The target is L-rhamnose mutarotase from Oceaniferula marina: MHDKEGNPLPLVSRHMAATILKPEKEMDYRLLHQNMWQGVSETIGACKIPVFDLFLTEIDGQLIEIYYFDYVGSDLDASFKKMAADPITRRWWKLTDPCQSPLPGAPEGNNWRDCNPM

The starting design is a 94-residue minibinder: GKKKYTPEQQMKVIRVLVDIVENDPSFKGMSKEELFNIAAQVQNEARKNPPPEAGDPDYLPSTKETIKDLIKVVPLVKDKRARKLFLKALKRAL

Backbone model:
Amino acid sequence: MHDKEGNPLPLVSRHMAATILKPEKEMDYRLLHQNMWQGVSETIGACKIPVFDLFLTEIDGQLIEIYYFDYVGSDLDASFKKMAADPITRRWWKLTDPCQSPLPGAPEGNNWRDCNPM
Amino acid sequence: GKKKYTPEQQMKVIRVLVDIVENDPSFKGMSKEELFNIAAQVQNEARKNPPPEAGDPDYLPSTKETIKDLIKVVPLVKDKRARKLFLKALKRAL
Repeated sequence: MHDKEGNPLPLVSRHMAATILKPEKEMDYRLLHQNMWQGVSETIGACKIPVFDLFLTEIDGQLIEIYYFDYVGSDLDASFKKMAADPITRRWWKLTDPCQSPLPGAPEGNNWRDCNPM
Repeated sequence: GKKKYTPEQQMKVIRVLVDIVENDPSFKGMSKEELFNIAAQVQNEARKNPPPEAGDPDYLPSTKETIKDLIKVVPLVKDKRARKLFLKALKRAL
């Protein structure tokens, strides 16, 4: 991801969060993410997120999904609003949100609990 | 290089594959990781080799039509175990 002069944009911040993946939706969810829709990936990039990774682990019998992303933009809130306004991303979230349950401590209306940086 | 599944058509493929690995007796005793790995291979071949109608928003295949499309694709899967299990299970579900 580069500026108008072709220089790489510098890393501004790193973000990580976790949610619960419903066990009855695990297979659907994993197969869906084998081929994330191109429009979703393009929107992530357009929102100044050059690296976005997903992880799955099991803790105490619960499936925990974790995302990580690098951010190279100047206004993270504006970037999230741009992402949430994208029609293809909204269709994607309609498929993925029902597969998740919020962890204790996740903000109201959000499945994802932020991980604090060390 | 051919047509691509729409998101809705992709979900029909996923639902068929999930229903097969969860319900067909040929898959009994396999771990979830094994089931995912072989189902993912079939999904990847289906994505590479979609039916001619793929991408048309008016193409809304039934479960049986989706199974017929997948039966044509499974022989292209390189993993012999995945080919054998899914071809048998898909023909049984048809």

The site centres on a helical stretch of the target where Met27, Leu31 and Leu32 lie among the charged Glu26, Asp28 and Arg30. Gln34, the loop residues Asn35 and Trp37, and the helical Arg91 and Leu95 extend the surface, which the binder meets with its first two helices.

Every structure and outcome here comes from computational prediction, not from a measurement in the lab. Each mutant is made from the best design so far, called the parent, and is compared with it.

## Mutant 1: E33P + F36H

In the binder's second helix, Glu33 forms a salt bridge with the target's Arg30, and Phe36 rests against Met27, Arg30, Leu31 and Gln34. With both replaced, the modelled interface deteriorates. Pro33 makes no lasting contact, and His36 no longer reaches Gln34. The lost bridge, the more polar ring and proline's poor fit in helices could each contribute.

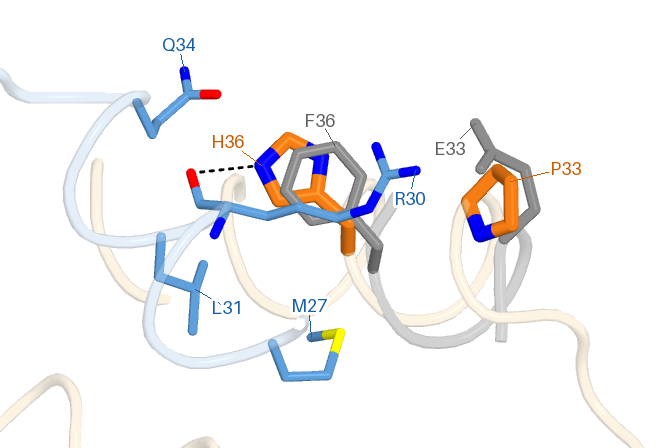
E33P + F36H beside the target's Met27, Arg30, Leu31 and Gln34, with old side chains in gray, new ones in orange and target residues in blue. The close-ups each come from a single predicted structure, whose polar contacts are dashed; only those that persist from model to model count as bonds in the text.

## Mutant 2: F36N

Here Phe36 alone is replaced, putting a small amide where the ring spans the target's Met27, Arg30, Leu31 and Gln34. This is predicted to diminish binding. Asn36 keeps Arg30 and Gln34 but leaves the two hydrophobic residues, suggesting that covering them is an important job of the ring.

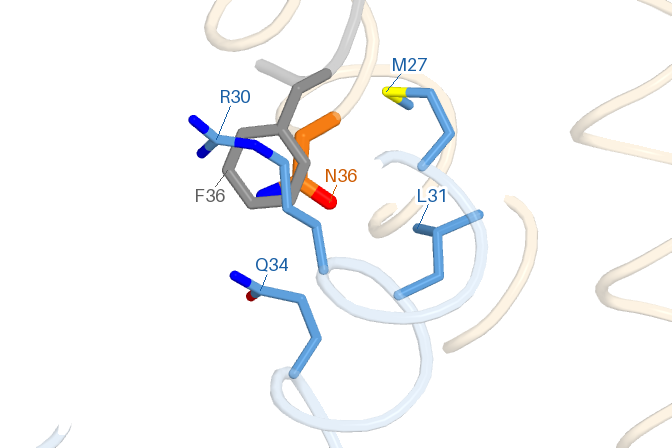
F36N with the target's Met27, Arg30, Leu31 and Gln34.

## Mutant 3: P7G + A39L

Pro7, in the first helix, lies against the target's Trp37 and Arg91, while Ala39, in the second, touches Leu31. The modelled interface improves, and this mutant becomes the parent. Gly7 only grazes the target, but Leu39 reaches Met27 as well as Leu31. Fuller coverage of that hydrophobic pair is a plausible reason, though neither replacement is tested alone.

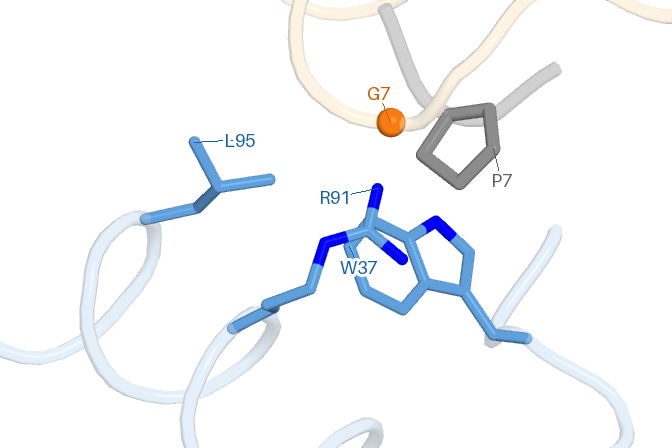
P7G near the target's Trp37, Arg91 and Leu95.

## Mutant 4: E8Q + I14M

On the first helix, Glu8 pairs with the target's Arg91, and Ile14 sits against Asp28, Leu31 and Leu32. Replacing them is expected to hurt. Met14 keeps the same three neighbours, whereas neutral Gln8 finds no stable partner. The missing salt bridge may be the cost, but the binder's Val18 also loses touch with the target's Met27.

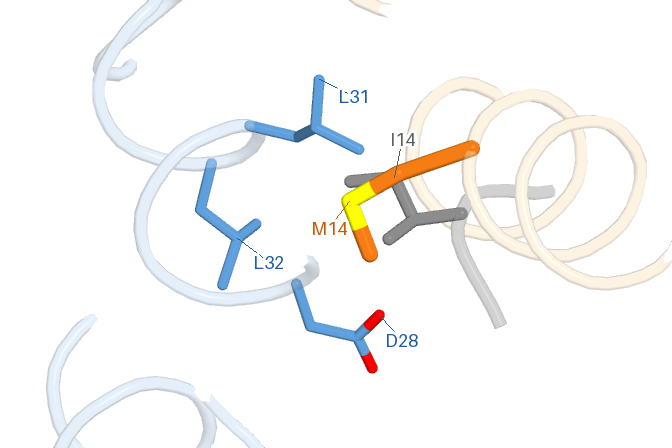
I14M with the target's Asp28, Leu31 and Leu32.

## Mutant 5: V18Y

Val18, further along the first helix, touches the target's Met27. With tyrosine in its place, the modelled interface deteriorates sharply. Tyr18 contacts both Met27 and Asp28, while the binder's Ile14 loses Asp28. The large ring probably crowds a spot suited to a compact side chain.

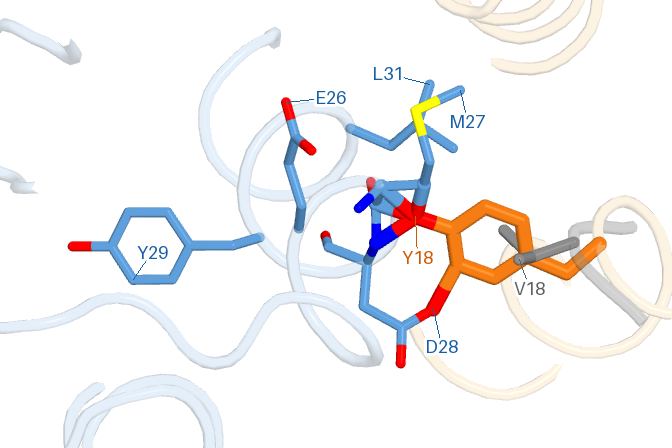
V18Y among the target's Glu26, Met27, Asp28, Tyr29 and Leu31.

## Mutant 6: F36S + A40Y

Phe36 covers the target's Met27, Arg30, Leu31 and Gln34, and Ala40, a turn away, just brushes Leu31. Together the replacements are predicted to diminish binding greatly. Ser36 hydrogen-bonds to Gln34 and Tyr40 leans on it, but neither covers Met27 or Leu31, and the binder's Leu39 loses Met27 too. Contacts with Gln34 seem a poor substitute for hydrophobic packing.

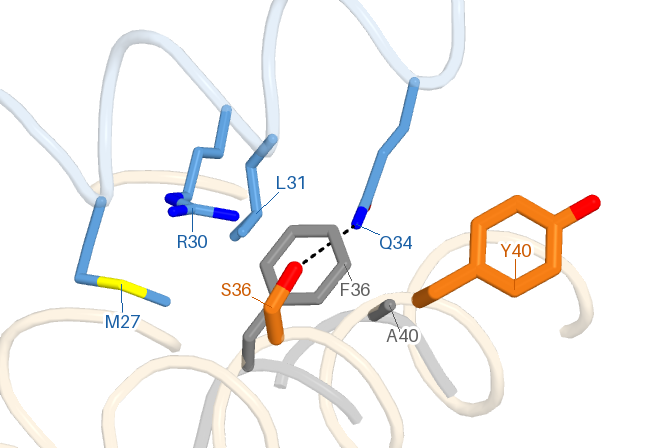
F36S + A40Y with the target's Met27, Arg30, Leu31 and Gln34.

## Mutant 7: V18K + E33D

The binder's Val18 contacts the target's Met27, and its Glu33 pairs with Arg30. This combination is expected to hurt badly. Asp33 preserves the salt bridge and Lys18 adds one with Asp28, yet position 18 leaves Met27 and the binder's Ile14 leaves Asp28. The new charge pair apparently cannot repay the disturbed packing, although the shorter acid may also matter.

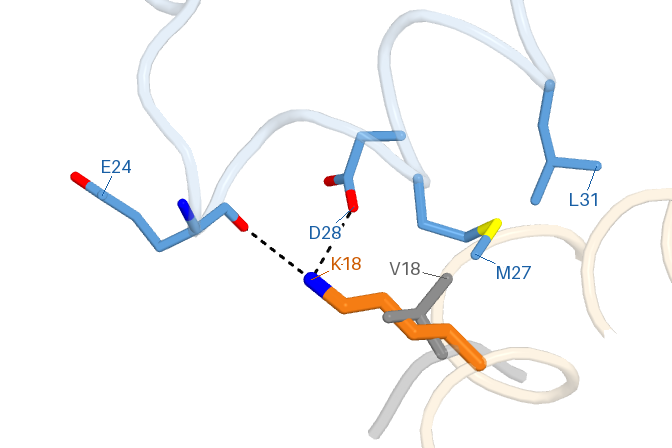
V18K near the target's Glu24, Met27, Asp28 and Leu31.

## Mutant 8: K32Y

Lys32, on the second helix, makes a salt bridge with the target's Glu26. The modelled interface deteriorates when it becomes tyrosine. Tyr32 hydrogen-bonds to Glu26 and lies against Glu26, Met27 and Arg30, so it touches more of the target. A complementary charge appears to be worth more here than extra surface.

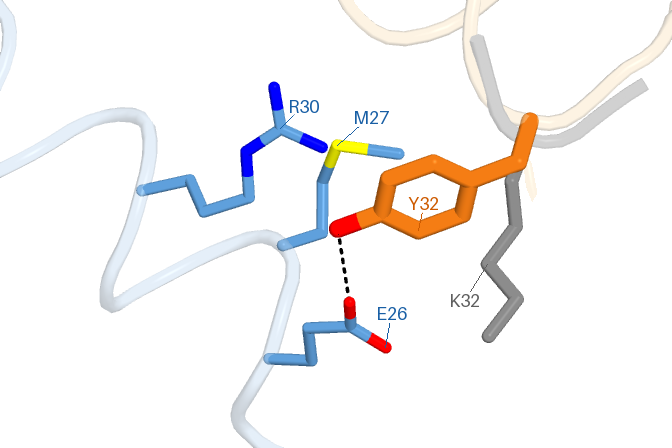
K32Y with the target's Glu26, Met27 and Arg30.

## Mutant 9: M11W

Met11, in the first helix, nestles against the target's Leu32 and Leu95. Tryptophan here is predicted to boost binding, and it is carried forward. Trp11 keeps both leucines and adds Asp28, against which the binder's Arg15 now also packs. The broad indole ring likely fills the space between the two target helices better than slender methionine.

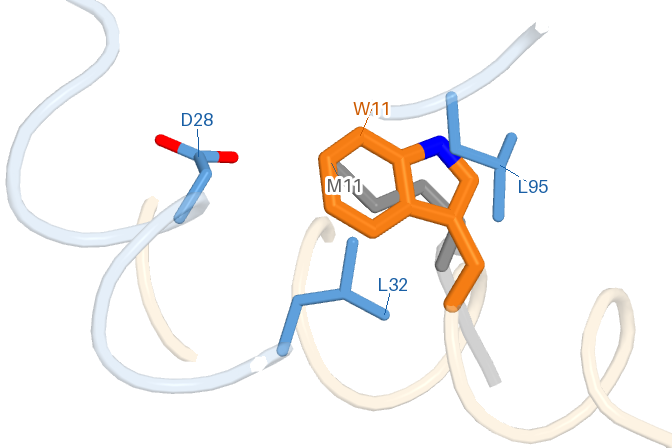
M11W with the target's Asp28, Leu32 and Leu95.

## Mutant 10: G7L + R47D

Gly7 hardly touches the target's Trp37, while Arg47, in the second helix, lies against Asn35 and hydrogen-bonds to it. The modelled interface is essentially unchanged, so the parent stays. Leu7 gains contacts with Trp37, Arg91, Trp92 and Leu95, and Asp47 keeps the hydrogen bond but loses the packing. The two effects may cancel, or both may be small.

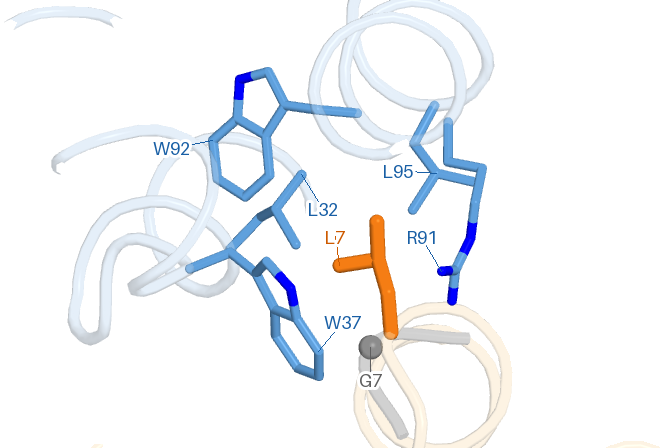
G7L among the target's Leu32, Trp37, Arg91, Trp92 and Leu95.

## Mutant 11: E8R + V18P

Glu8 bridges to the target's Arg91, and Val18 in this parent touches both Met27 and Asp28. Predicted binding is much diminished in the mutant. Arg8, now carrying the same charge as Arg91, has no lasting contact, and Pro18 merely skims Leu31. The binder's Ile14 also loses Leu31, perhaps because proline distorts the first helix.

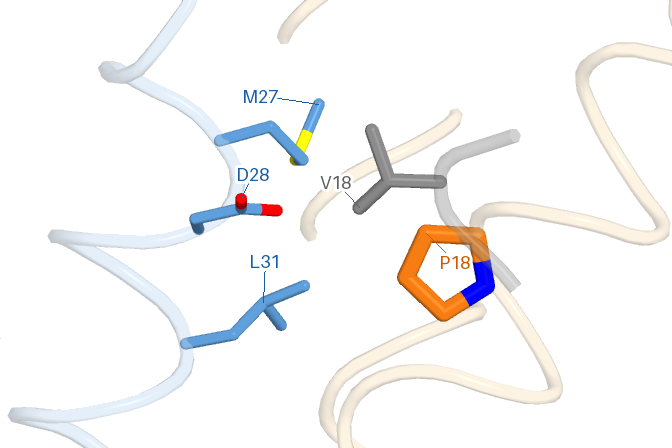
V18P with the target's Met27, Asp28 and Leu31.

## Mutant 12: V18E + F36G

Val18 and Phe36 approach the target's Met27 from different helices, with the valine also touching Asp28 and the ring Arg30, Leu31 and Gln34. The modelled interface deteriorates severely, and the binder shifts on the target. Glu18 ends up against Leu31, Gly36 holds no contact, and the binder's Ile14 loses Leu31 and Leu32. Removing two hydrophobic supports probably leaves too little to hold the original position.

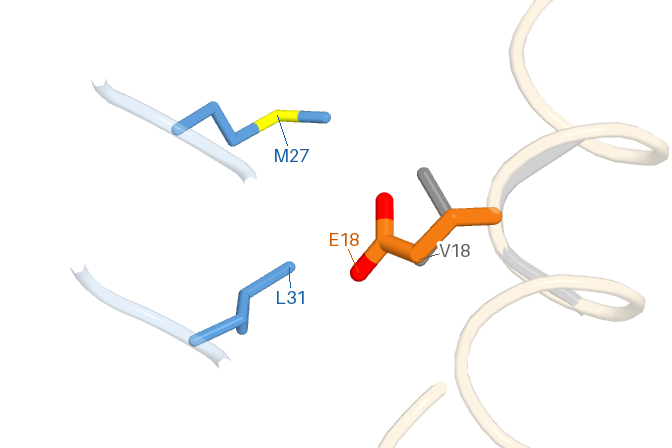
V18E near the target's Met27 and Leu31, with the old binder laid onto the new pose.

## Mutant 13: G7P + W11M

These replacements restore two starting residues, at positions where Gly7 grazes the target's Trp37 and Trp11 touches Asp28, Leu32 and Leu95. The reversal is expected to hurt. Pro7 settles on Trp37, but Met11 retains only Leu95. That agrees with mutant 9 in favoring the larger ring, though proline's share is not separated.

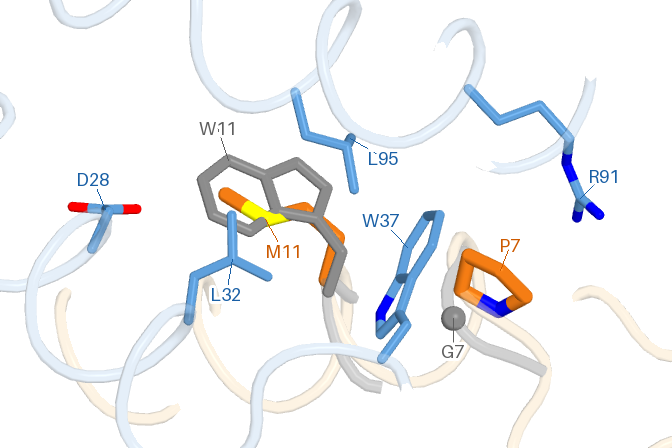
G7P + W11M with the target's Asp28, Leu32, Trp37, Arg91 and Leu95.

## Mutant 14: R15M + A40R

Arg15, on the first helix, packs against the target's Asp28 and forms a salt bridge with it, while Ala40 touches Gln34. The pair is expected to help, and both replacements pass into the new parent. Met15 only brushes Asp28, Arg40 lies against Gln34, and the binder's Trp11 now also reaches the target's Cys99. Better seating of the tryptophan may outweigh the lost bridge, but the contacts do not clearly explain the gain.

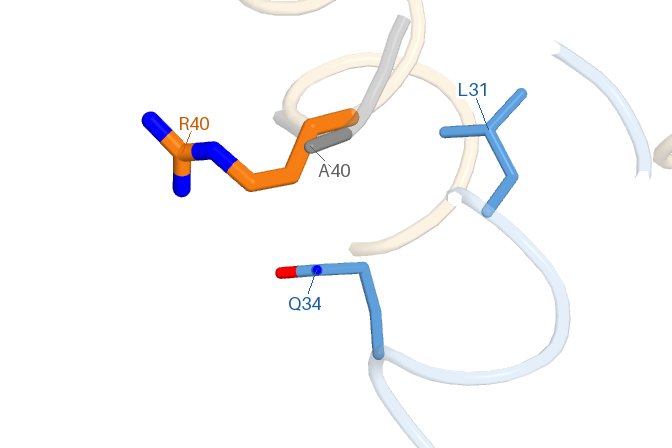
A40R with the target's Leu31 and Gln34.

## Mutant 15: E22R + F36Y

Glu22, in the first helix, sits near the like-charged Asp28 of the target, and Phe36 covers Met27, Arg30, Leu31 and Gln34. Predicted binding stays about level, and the parent is kept. Arg22 bridges to Asp28 and hydrogen-bonds to the Glu24 backbone, while Tyr36 keeps the ring's contacts and adds a hydrogen bond to Gln34. The binder's Gln43 loses its bond to the target's Leu31 backbone, which may offset these additions.

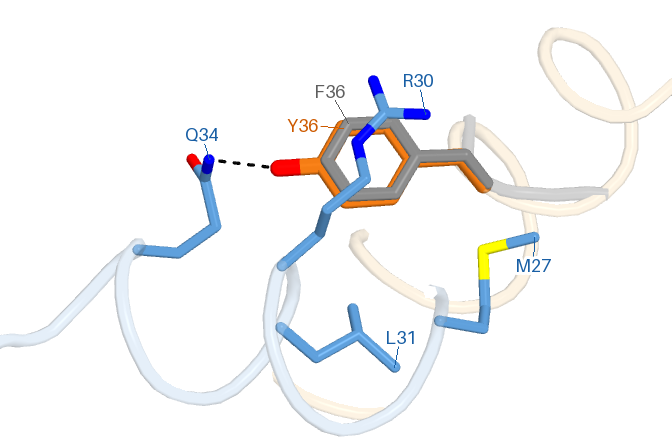
F36Y with the target's Met27, Arg30, Leu31 and Gln34.

## Mutant 16: W11K + L35P

Trp11 rests on the target's Asp28, Leu32, Leu95 and Cys99, whereas the binder's Leu35 makes only glancing contact with Met27. The modelled interface deteriorates drastically, and the binder can no longer be placed reliably. A charge in a largely hydrophobic spot and a proline within the second helix are both plausible causes.

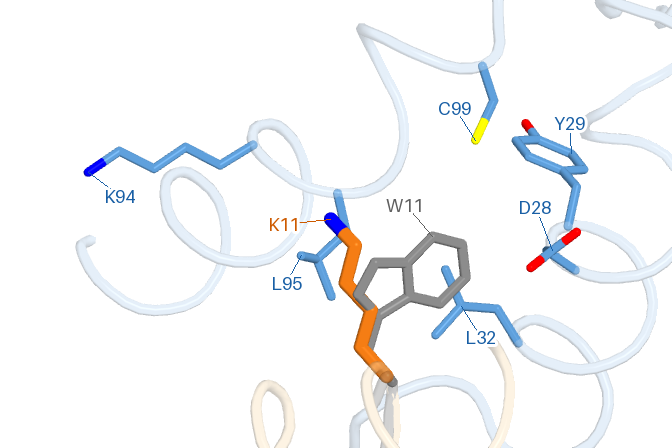
W11K laid onto the earlier design's pose, near the target's Asp28, Tyr29, Leu32, Lys94, Leu95 and Cys99.

## Mutant 17: K32S + E33L

The binder's Lys32 and Glu33 form neighbouring salt bridges with the target's Glu26 and Arg30. Replacing both with neutral residues is predicted to diminish binding steeply. No trustworthy arrangement of the complex emerges, so the new contacts are unknown. The two charge pairs may help keep the second helix aligned.

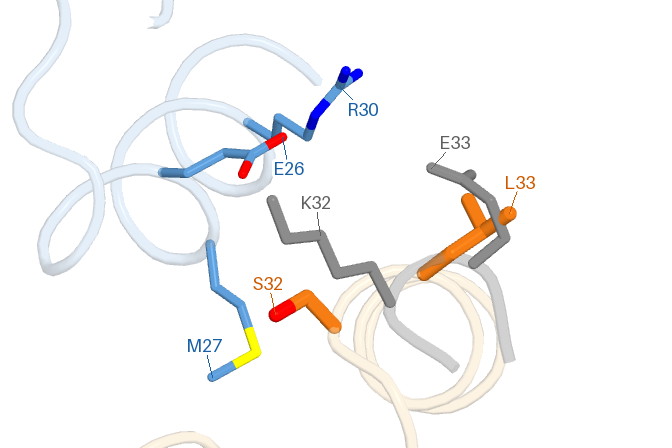
K32S + E33L with the target's Glu26, Met27 and Arg30.

## Mutant 18: G7Q

Gly7 lies just within reach of the target's Trp37, Arg91 and Leu95. Glutamine here is expected to hurt a great deal. Gln7 packs against Trp37 and hydrogen-bonds to Arg91, so the contacts alone do not account for the drop. Leucine is tolerated in mutant 10, albeit alongside another replacement, which hints that polarity matters more than size.

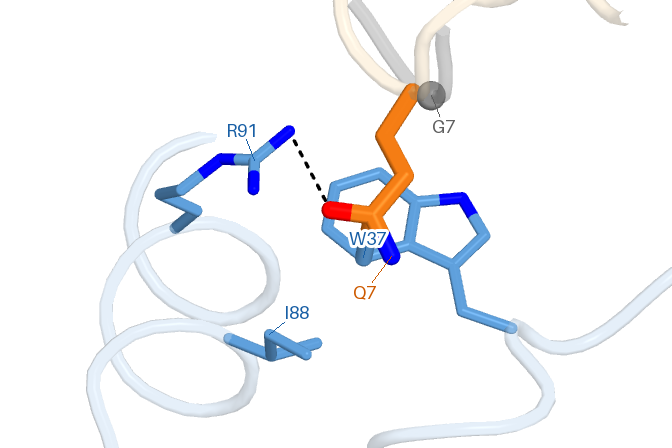
G7Q with the target's Trp37, Ile88 and Arg91.

## Mutant 19: V18L + F36E

Val18 touches the target's Met27 and Asp28, and Phe36 spans Met27, Arg30, Leu31 and Gln34. The modelled interface deteriorates markedly. Leu18 adds Leu31, but Glu36 gives up that residue while hydrogen-bonding to Gln34. The binder's Ile14 also loses Asp28 and Leu32, and its Trp11 loses Cys99. An acid beside hydrophobic residues, extra bulk at position 18, or both may unsettle the fit.

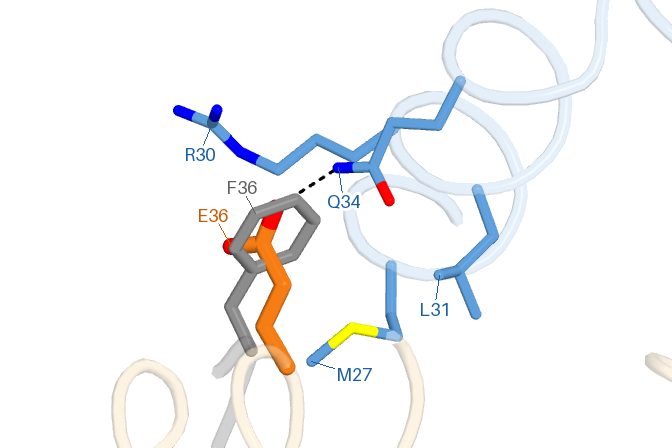
F36E with the target's Met27, Arg30, Leu31 and Gln34.

## What the predictions favor

The best design overall is mutant 14, which carries P7G + M11W + R15M + A39L + A40R. Its interface is modelled with confidence, and it is predicted to bind far better than the starting design.

Its sequence is: GKKKYTGEQQWKVIMVLVDIVENDPSFKGMSKEELFNILRQVQNEARKNPPPEAGDPDYLPSTKETIKDLIKVVPLVKDKRARKLFLKALKRAL

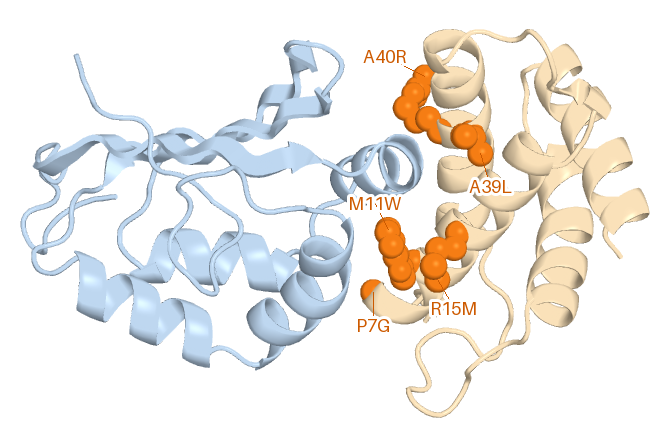
The whole final complex, with the target in pale blue, the binder in pale orange and side chains that differ from the start as orange spheres.

The predictions favor close hydrophobic coverage of the target's Met27, Leu31, Leu32 and Leu95. On the binder's first helix, that means a large aromatic at position 11, the only gain traced to a single replacement, along with Ile14 and a compact valine at 18. Every mutant that replaces Val18 fares much worse, though only tyrosine is tested alone. On the second helix, position 36 favors phenylalanine, with tyrosine apparently tolerated, and Leu39 extends the same patch.

Around this core, the favored design keeps three salt bridges: binder Lys32 to target Glu26, binder Glu33 to target Arg30, and binder Glu8 to target Arg91. The evidence is most direct for Lys32. Charge pairing with the target's Asp28 looks dispensable. The binder's Arg40, Gln43 and Arg47 contact the target's Gln34, Leu31 and Asn35 respectively, but their individual worth is untested.

The predictions argue against small or charged residues at 36, bulk or charge at 18, glutamine at 7 and, less cleanly, prolines within the contact helices. They also discourage trading hydrophobic packing for new polar bonds, since several mutants gain a hydrogen bond or salt bridge and are still expected to bind less well.